# A minibinder against the regulatory protein GemA

## The starting design

The starting design was a 72-residue minibinder with two helices, directed against the bacterial regulatory protein GemA.

Target sequence: MQGSQGKDFARKKDLAIIHAAKKRMGLDDESYRDLLEGVTSKGGTKQGKRSAADLTASERQAVIAEMERLGGQTAPRLKGKRIQPADERAPLLSKVYALLYHLDLSIEYALGILKQMFKDKAPARLEWANSSQLHKLVAALEYHKKRSAAKQ

Starting binder sequence: QEEKEELINKIYYKLKGSLYEIIERIDDIYYEITEKLPDKEKAKLKKIRKKIHKILDKEIEEIYKEMRRNNQ

A model of the two together, with the target as the first chain:
């Protein structure tokens, strides 16, 4: 009847949820570790963590919440086929997610940028953007990041 | 019944969480070891790491499916 049993289960459940979200979002390993580091450095800490196994309970909840915010909705099915990132697109999409987290911006903000750039050809979902659209989105978010840093 | 379903889900999450913690530690070791390795050796280890991930993930899902079948 040890309190450590309840904490151990909660930790194991959190790890399972985090990995399910990683798979759902299509994050590659580098982008996943960057997301963990970004989330766990939020709030003024200098060094974030890059392993989910090292997270505290509050850090795991923060990671879960951010992954839900970034990847929230299930990828839509089109006529019995699931839309998946292509190999080249997966690193770009993961970088978009990391930039959105770093800048504290929503997926809707990113979709708005794409709508401004591509009008009727803009994707309704980030996962549907082609490589060219993702490259331009990353560039726009990098400029946002530089403007935010210059104001400091 | 609800109690048996709750137990199955608890076992599933505990098992899945334990295996993903192992995966996280394997990944930690991989990145530490490969930091200074030549690209050829790094690629070989990356392939092994991906095999381990795939096997563990598959076994978790097989166990869950078996537990669900036995509960029908």
């Amino acid at each position: 009847m040890q309190g450590s049993q309840g904490k151990d289960f909660a930790r194991k459940k959190d790890l399972a949820i985090i990995h399910a979200a990683k798979k759902r979002m299509g994050l590659d390993d580098e982008s996943y570790r960057d997301l963990l580091e970004g989330v766990t450095s939020k709030g003024g800490t200098k060094q974030g963590k890059r392993s989910a196994a090292d997270l505290t309970a509050s850090e795991r909840q923060a990671v879960i919440a951010e992954m839900e915010r970034l990847g929230g909705q299930t990828a839509p099915r089109l006529k019995g086929k699931r839309i998946q990132p292509a190999d080249e697109r997966a690193p770009l999409l993961s970088k978009v997610y990391a930039l959105l987290y770093h800048l504290d911006l929503s997926i809707e903000y990113a979709l708005g940028i794409l709508k401004q750039m591509f009008k009727d050809k803009a994707p309704a979902r980030l996962e549907w953007a082609n490589s060219s659209q993702l490259h331009k989105l990353v560039a726009a978010l990098e400029y946002h990041k530089k403007r935010s840093a210059a104001k400091q | 019944q609800e109690e048996k379903e709750e137990l199955i889900n608890k076992i599933y999450y505990k098992l899945k969480g334990s295996l993903y913690e192992i995966i996280e530690r394997i990944d930690d070791i991989y990145y530490e070891i490969t930091e200074k390795l030549p690209d050829k050796e790094k690629a070989k280890l990356k392939k092994i790491r991906k095999k381990i991930h795939k096997i563990l993930d598959k076994e978790i899902e097989e166990i869950y499916k078996e537990m669900r079948r036995n509960n029908q």

All structures and effects on binding described here were computed, and none has been tested by experiment.

Binder helix 1 made most of the contacts. Its Lys10, Tyr13, Lys16, Ser18 and Tyr20 lay along the target helix that carries Phe9, Lys12, Ala16 and His19. Further along, binder Glu21, Glu24, Arg25, Asp28 and Tyr31 met a largely polar surface. From helix 2, binder Arg49 and Asp57 formed salt bridges with target Asp29 and Lys23, respectively.

Each variant was made from, and compared with, the best design so far, termed the template. All mutations were in the binder.

## The contact face of helix 1

For this binder, Gly17→Val with Ser18→Asp was predicted to hinder binding severely. Gly17 had grazed target Lys12, Leu15 and Ala16, while Ser18 rested against target Lys12. The variant could not be placed reliably. A branched valine may not fit where glycine lets the helices approach, although the two mutations were not separated.

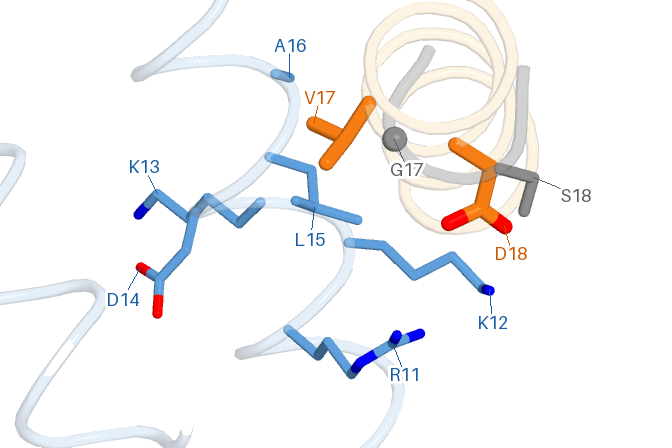
Gly17→Val and Ser18→Asp, overlaid on the template pose near target Lys12, Leu15 and Ala16, with old side chains gray, new ones orange and target residues blue. Each close-up shows one of several predicted models, with close polar atoms joined by dashes; some don't hold up in repeat predictions, and the text doesn't count them.

Adding Tyr31→Arg was expected to make binding weaker. The tyrosine had hydrogen-bonded to target Glu30 and packed against target Arg33, and no dependable pose emerged without it. Arginine might suit the nearby acids, but it probably fared poorly by putting a positive charge in place of a ring beside target Arg33.

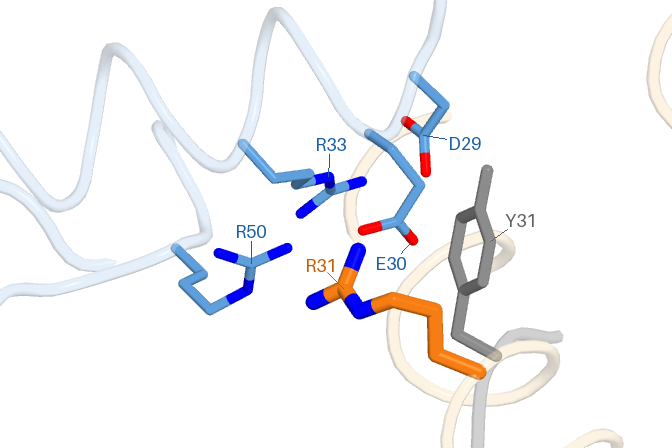
Tyr31→Arg near target Asp29, Glu30 and Arg33.

## The polar center and its neighbors

In the variant combining Lys16→Gln and Glu24→Gln, predicted recognition of the target was far poorer than in the template. Lys16 had touched target Ala16, whereas Glu24 had hydrogen-bonded to target His19, Tyr32, Ser51 and the Ala52 backbone. The binding mode became uncertain. Glutamine keeps the shape of glutamate but lacks its charge and accepts hydrogen bonds less strongly, a plausible cause that this pair could not isolate.

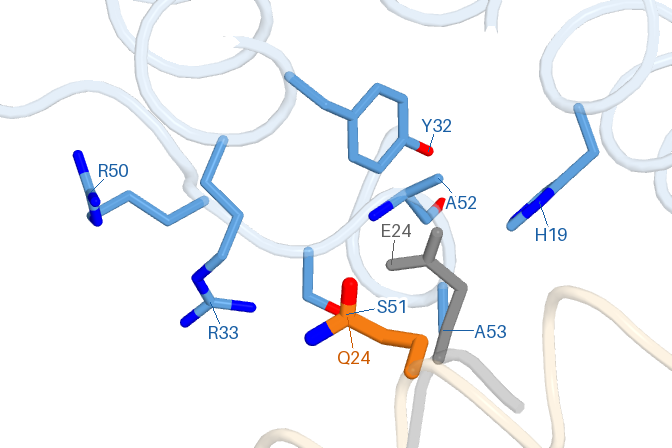
Glu24→Gln, overlaid on the template pose among target His19, Tyr32, Ser51 and Ala52.

The computed effect of Glu24→Val on binding was a large reduction. Valine has no side-chain atoms able to replace the glutamate's hydrogen bonds, and the model settled on no clear arrangement. This single mutation suggested that the site beside target His19 needed a polar partner.

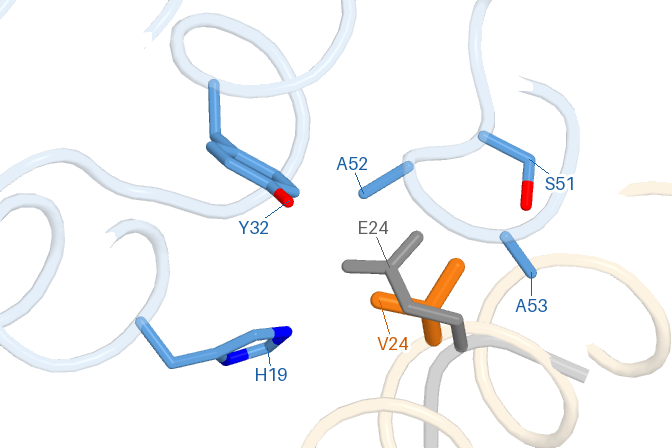
Glu24→Val, overlaid on the template pose near target His19, Tyr32 and Ser51.

Against the target, the Glu21→Ala form was predicted to perform far worse than the template. Glu21 had formed salt bridges with target Arg11 and Lys12 and leaned on target Leu15. Alanine offers neither the charge nor the reach, which probably explained the loss of a well-defined pose.

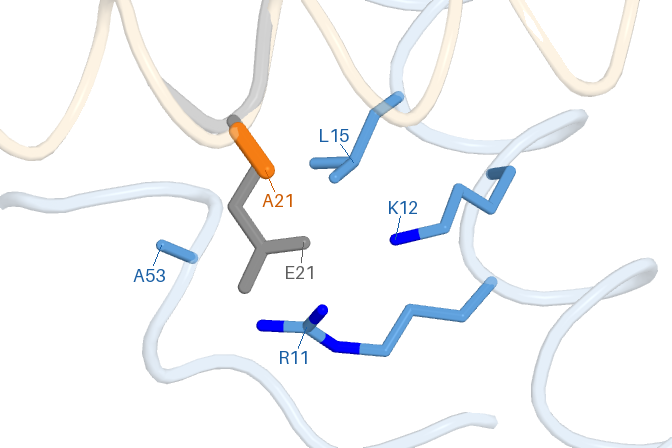
Glu21→Ala, overlaid on the template pose beside target Arg11, Lys12 and Leu15.

Ser18→Asp with Glu24→Asp was modeled as roughly binding-neutral. Asp18 formed a salt bridge with target Lys12, while binder Glu21 lost its own bridge to that lysine. The shorter Asp24 gave up target Tyr32, Ser51 and Ala52, but kept the bond to target His19 and gained one to the target Ala53 backbone. Because Asp18 was tolerated here, Val17 became the likelier cause of the first variant's result.

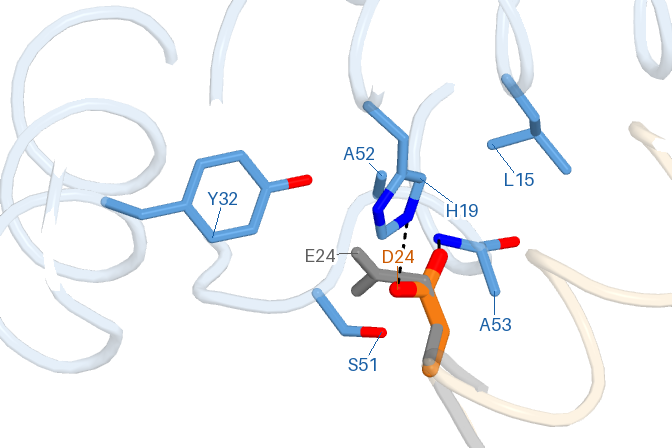
Glu24→Asp near target His19, Ala52 and Ala53.

Introducing Tyr13→Trp and Glu24→Pro was expected to make binding much weaker. Tyr13 had packed against target Phe9, Lys13 and Ala16, and the variant had no trustworthy pose. Proline removes the carboxylate at position 24 and tends to distort a helix, so the result said little about tryptophan itself.

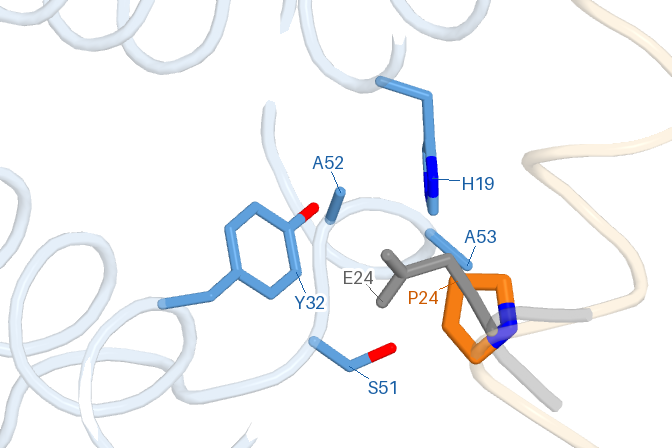
Glu24→Pro, overlaid on the template pose near target His19, Tyr32 and Ser51.

With Glu24→Asp and Arg25→Gln, modeled recognition was poorer than in the template. Arg25 had packed on target Ala53 and paired with target Asp54, despite lying near the like-charged target Arg11. The variant's placement was unresolved. Since Asp24 had been tolerated earlier, loss of the arginine's salt bridge was the more probable explanation.

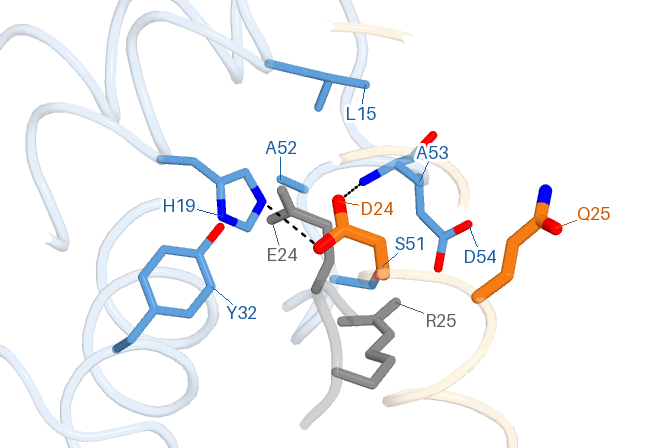
Glu24→Asp and Arg25→Gln near target His19, Ala53 and Asp54.

## Contacts around target Ala16, Lys23 and Arg33

The predicted effect of Lys16→Leu on binding was an improvement. Both side chains packed against target Ala16, although the binder shifted its pose. Leucine favors helices and presents an uncharged surface, which plausibly suited the alanine's methyl group on an otherwise lysine-rich helix. This variant became the template.

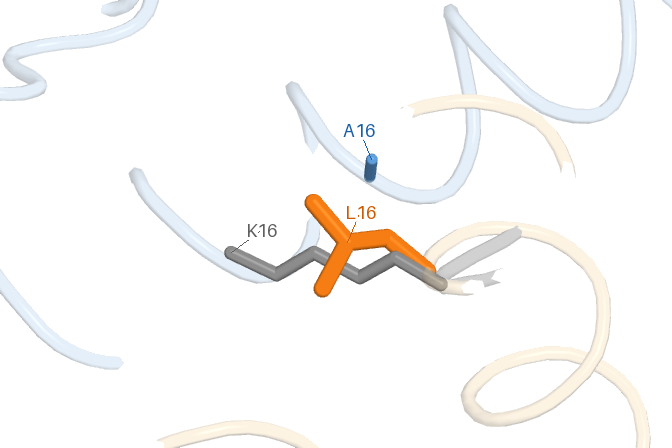
Lys16→Leu beside target Ala16.

The form carrying Tyr31→Ala and Tyr64→His was computed to perform worse than the template. Tyr31 had covered target Asp29, Glu30 and Arg33, whereas alanine only brushed the arginine. His64 lost the tyrosine's faint contact with target Ala16 and Ala20. The pose moved, and binder Asp27 gained a backbone hydrogen bond with target Arg33. Lost packing at position 31 was a likely, though unisolated, cause.

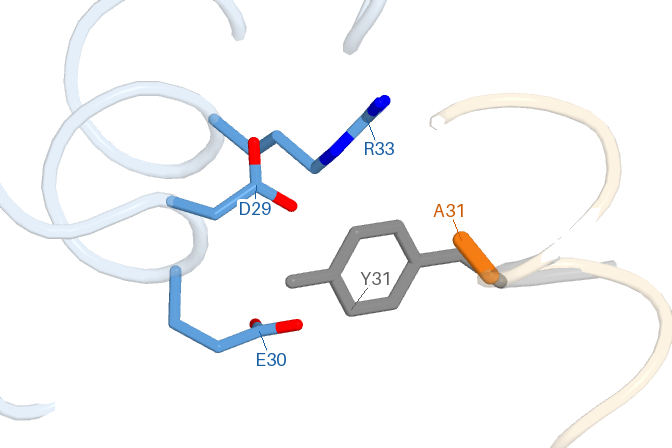
Tyr31→Ala near target Asp29, Glu30 and Arg33.

Together, Glu24→Asp and Asp57→Glu were predicted to help binding. Asp24 again bonded to target His19 and the Ala53 backbone. The longer Glu57 formed a salt bridge with target Lys23, which Asp57 had only skimmed in this template. As the pose shifted, binder Tyr31 gained a hydrogen bond to target Asp29, and binder Asp27 no longer sat close to that like charge. Binder Asp28 lost its bridge to target Arg33. The gain could not be assigned to either mutation, and both were carried forward.

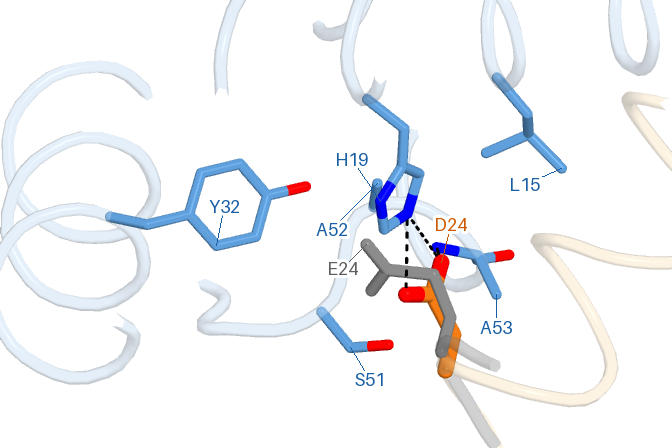
Glu24→Asp among target His19, Tyr32, Ser51 and Ala53.

## Salt bridges across the interface

Adding Tyr13→Glu and Arg25→Met was expected to weaken binding greatly. Tyr13 had packed against target Phe9, Lys13 and Pro76. Arg25 had bonded to the target Ala53 backbone and paired with target Asp54. No convincing pose remained, and the loss of either the aromatic surface or the arginine's polar contacts could have been responsible.

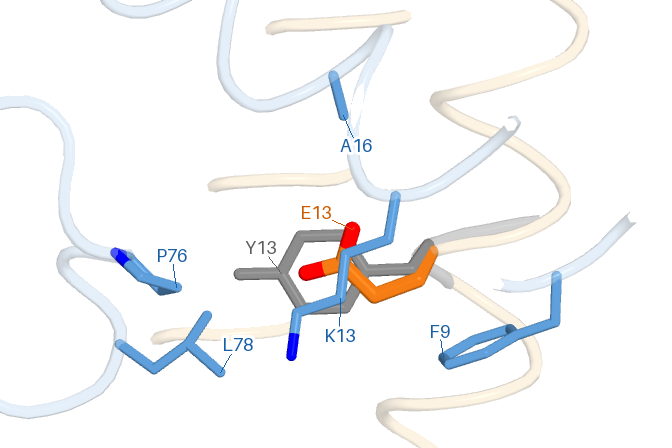
Tyr13→Glu, overlaid on the template pose near target Phe9, Lys13 and Pro76.

In the variant with Glu21→Gln and Arg49→Gln, predicted recognition was far poorer than in the template. The mutations removed the charges that had paired Glu21 with target Arg11 and Lys12, and Arg49 with target Asp29. The complex was poorly defined. This agreed with the alanine result at position 21, but left the contribution of Arg49 unknown.

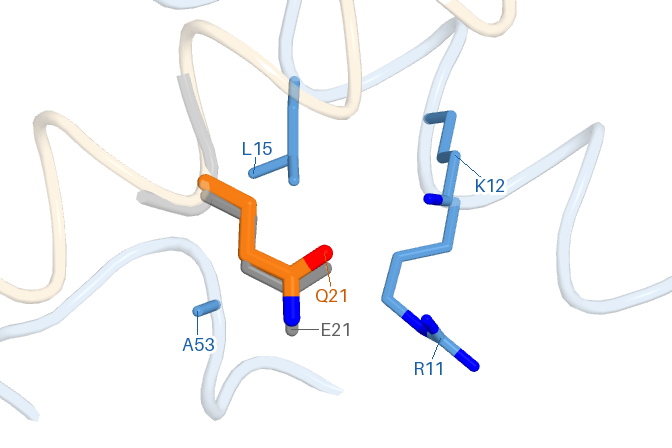
Glu21→Gln beside target Arg11 and Lys12.

The modeled effect of Glu21→Lys with Glu57→Asn was a steep reduction in binding. Lys21 would bring a positive charge toward target Arg11 and Lys12, while Asn57 could not form the salt bridge to target Lys23. No reliable pose was found. Charge reversal at position 21 seemed a sufficient explanation, although the two changes were not tested apart.

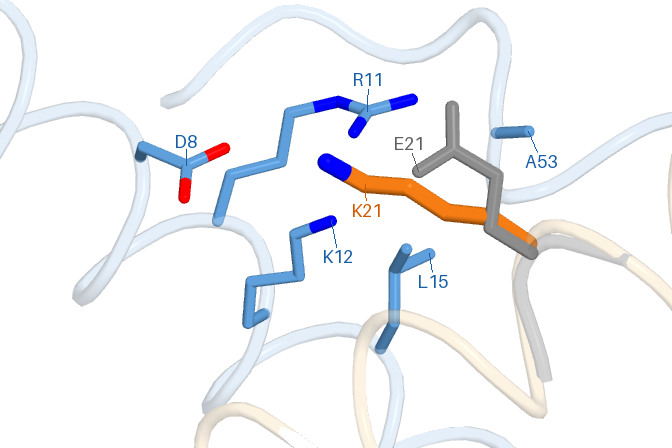
Glu21→Lys, overlaid on the template pose near target Arg11 and Lys12.

## Along helix 1, from target Phe9 to Arg33

Against the target, the form with Lys14→Met and Glu35→Pro was predicted to perform better than the template. Lys14 had touched only target Phe9, whereas methionine also packed against target Asp8 and Lys12. Position 35 made no persistent contact before or after. Broader, uncharged packing was a plausible source of the gain, though an effect of proline on the binder's shape could not be excluded. Both mutations entered the template.

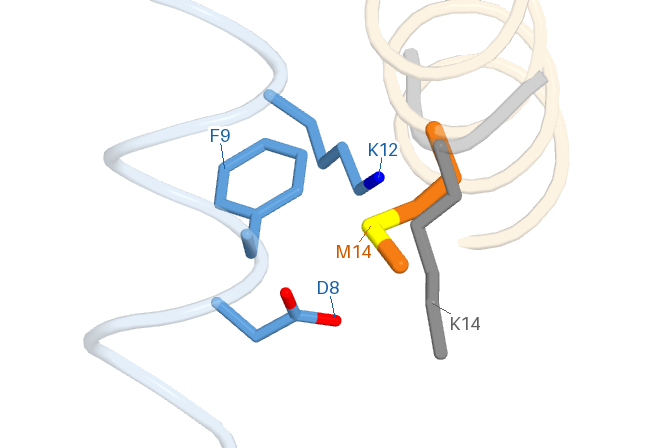
Lys14→Met against target Asp8, Phe9 and Lys12.

For this binder, Glu5→Asp with Tyr31→Gln was computed to hinder binding. Position 5 stayed out of regular contact. Like tyrosine, Gln31 hydrogen-bonded to target Asp29 and packed on target Arg33. Binder Asp28 regained its bridge to that arginine, while binder Asp27 again approached the like-charged target Asp29. These mixed changes did not clearly explain the result, which nevertheless fitted a preference for the tyrosine ring.

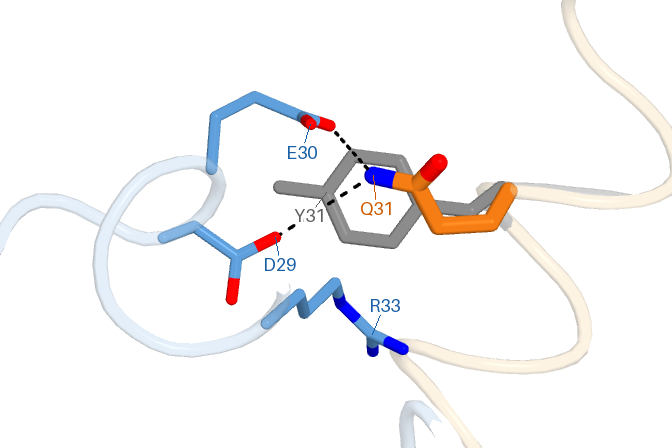
Tyr31→Gln near target Asp29 and Arg33, with the old binder overlaid on the new pose.

Introducing Lys10→Tyr and Asn70→Val was expected to leave binding about the same. The pose shifted, but tyrosine packed on target Phe9 as lysine had, and position 70 remained without a lasting contact. The added ring apparently offered little, and the template was kept.

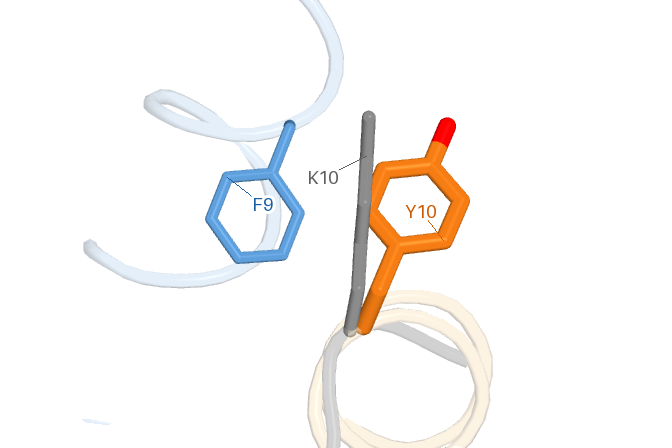
Lys10→Tyr beside target Phe9, with the old binder overlaid on the new pose.

In the Asp24→Asn variant, predicted recognition was much poorer than in the template. Asparagine still packed on target Ala53 but lost the hydrogen bonds to its backbone and to target His19. Binder Arg25 also lost its bond to that backbone. Binder Glu57 regained a bridge to target Lys23, absent from this template, without rescuing the variant. Since aspartate and asparagine are nearly identical in size, the carboxylate itself appeared to matter.

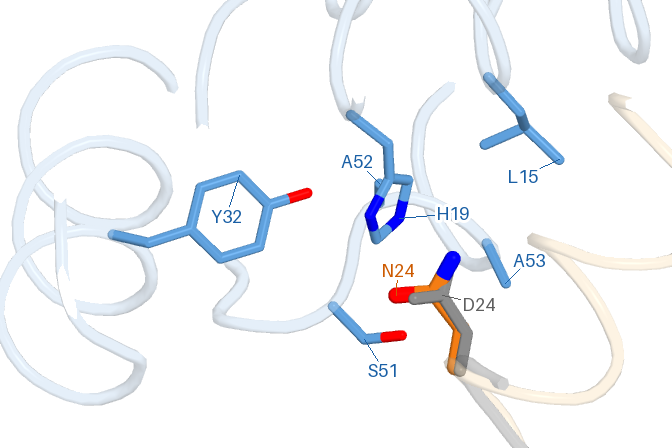
Asp24→Asn near target His19 and Ala53.

The computed effect of Ser18→Ile on binding was essentially neutral. Isoleucine exchanged the serine's hydrogen bond to target Lys12 for packing against it, and binder Asp28 recovered its bridge to target Arg33. Position 18 thus appeared permissive, and the template was unchanged.

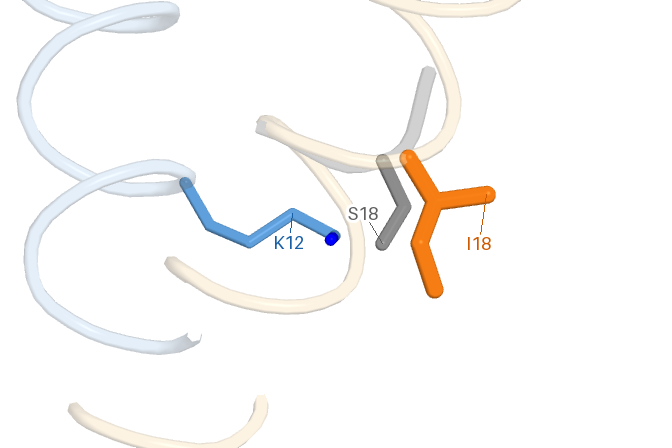
Ser18→Ile beside target Lys12.

## The resulting complex

The best design carried Lys14→Met, Lys16→Leu, Glu24→Asp, Glu35→Pro and Asp57→Glu. It was predicted to bind far better than the starting design, with a confidently modeled interface.

Final binder sequence: QEEKEELINKIYYMLLGSLYEIIDRIDDIYYEITPKLPDKEKAKLKKIRKKIHKILEKEIEEIYKEMRRNNQ

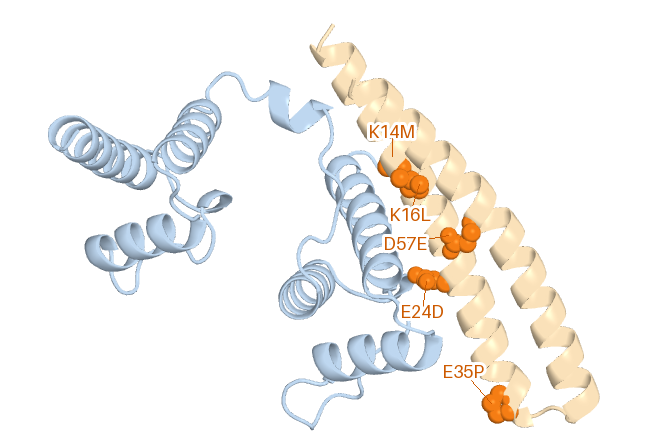
The whole final complex, with the target pale blue, the binder pale orange and side chains that differ from the start shown as orange spheres.

## What the target favors in a binder

The predictions favored acidic side chains at binder positions 21 and 24. Glu21 paired with target Arg11 and Lys12, while aspartate or glutamate at position 24 hydrogen-bonded to target His19 and the backbone around target Ala52 and Ala53. Every variant lacking either acid was predicted to bind far worse, even when the replacement was the corresponding amide.

Around this center, the models favored Leu16 against target Ala16 and Tyr31 against target Arg33. Paired mutations gave less direct support to Met14 near target Phe9, Arg25 opposite target Asp54, and Tyr13. Binder Arg49 and Glu57 offered complementary charges to target Asp29 and Lys23, but neither was tested alone, and the Glu57 bridge was absent from the final model. Positions 10 and 18 tolerated quite different side chains.

The changes to avoid, on these predictions, were removing either central acid, replacing Tyr31 or Arg25, and probably adding bulk at Gly17.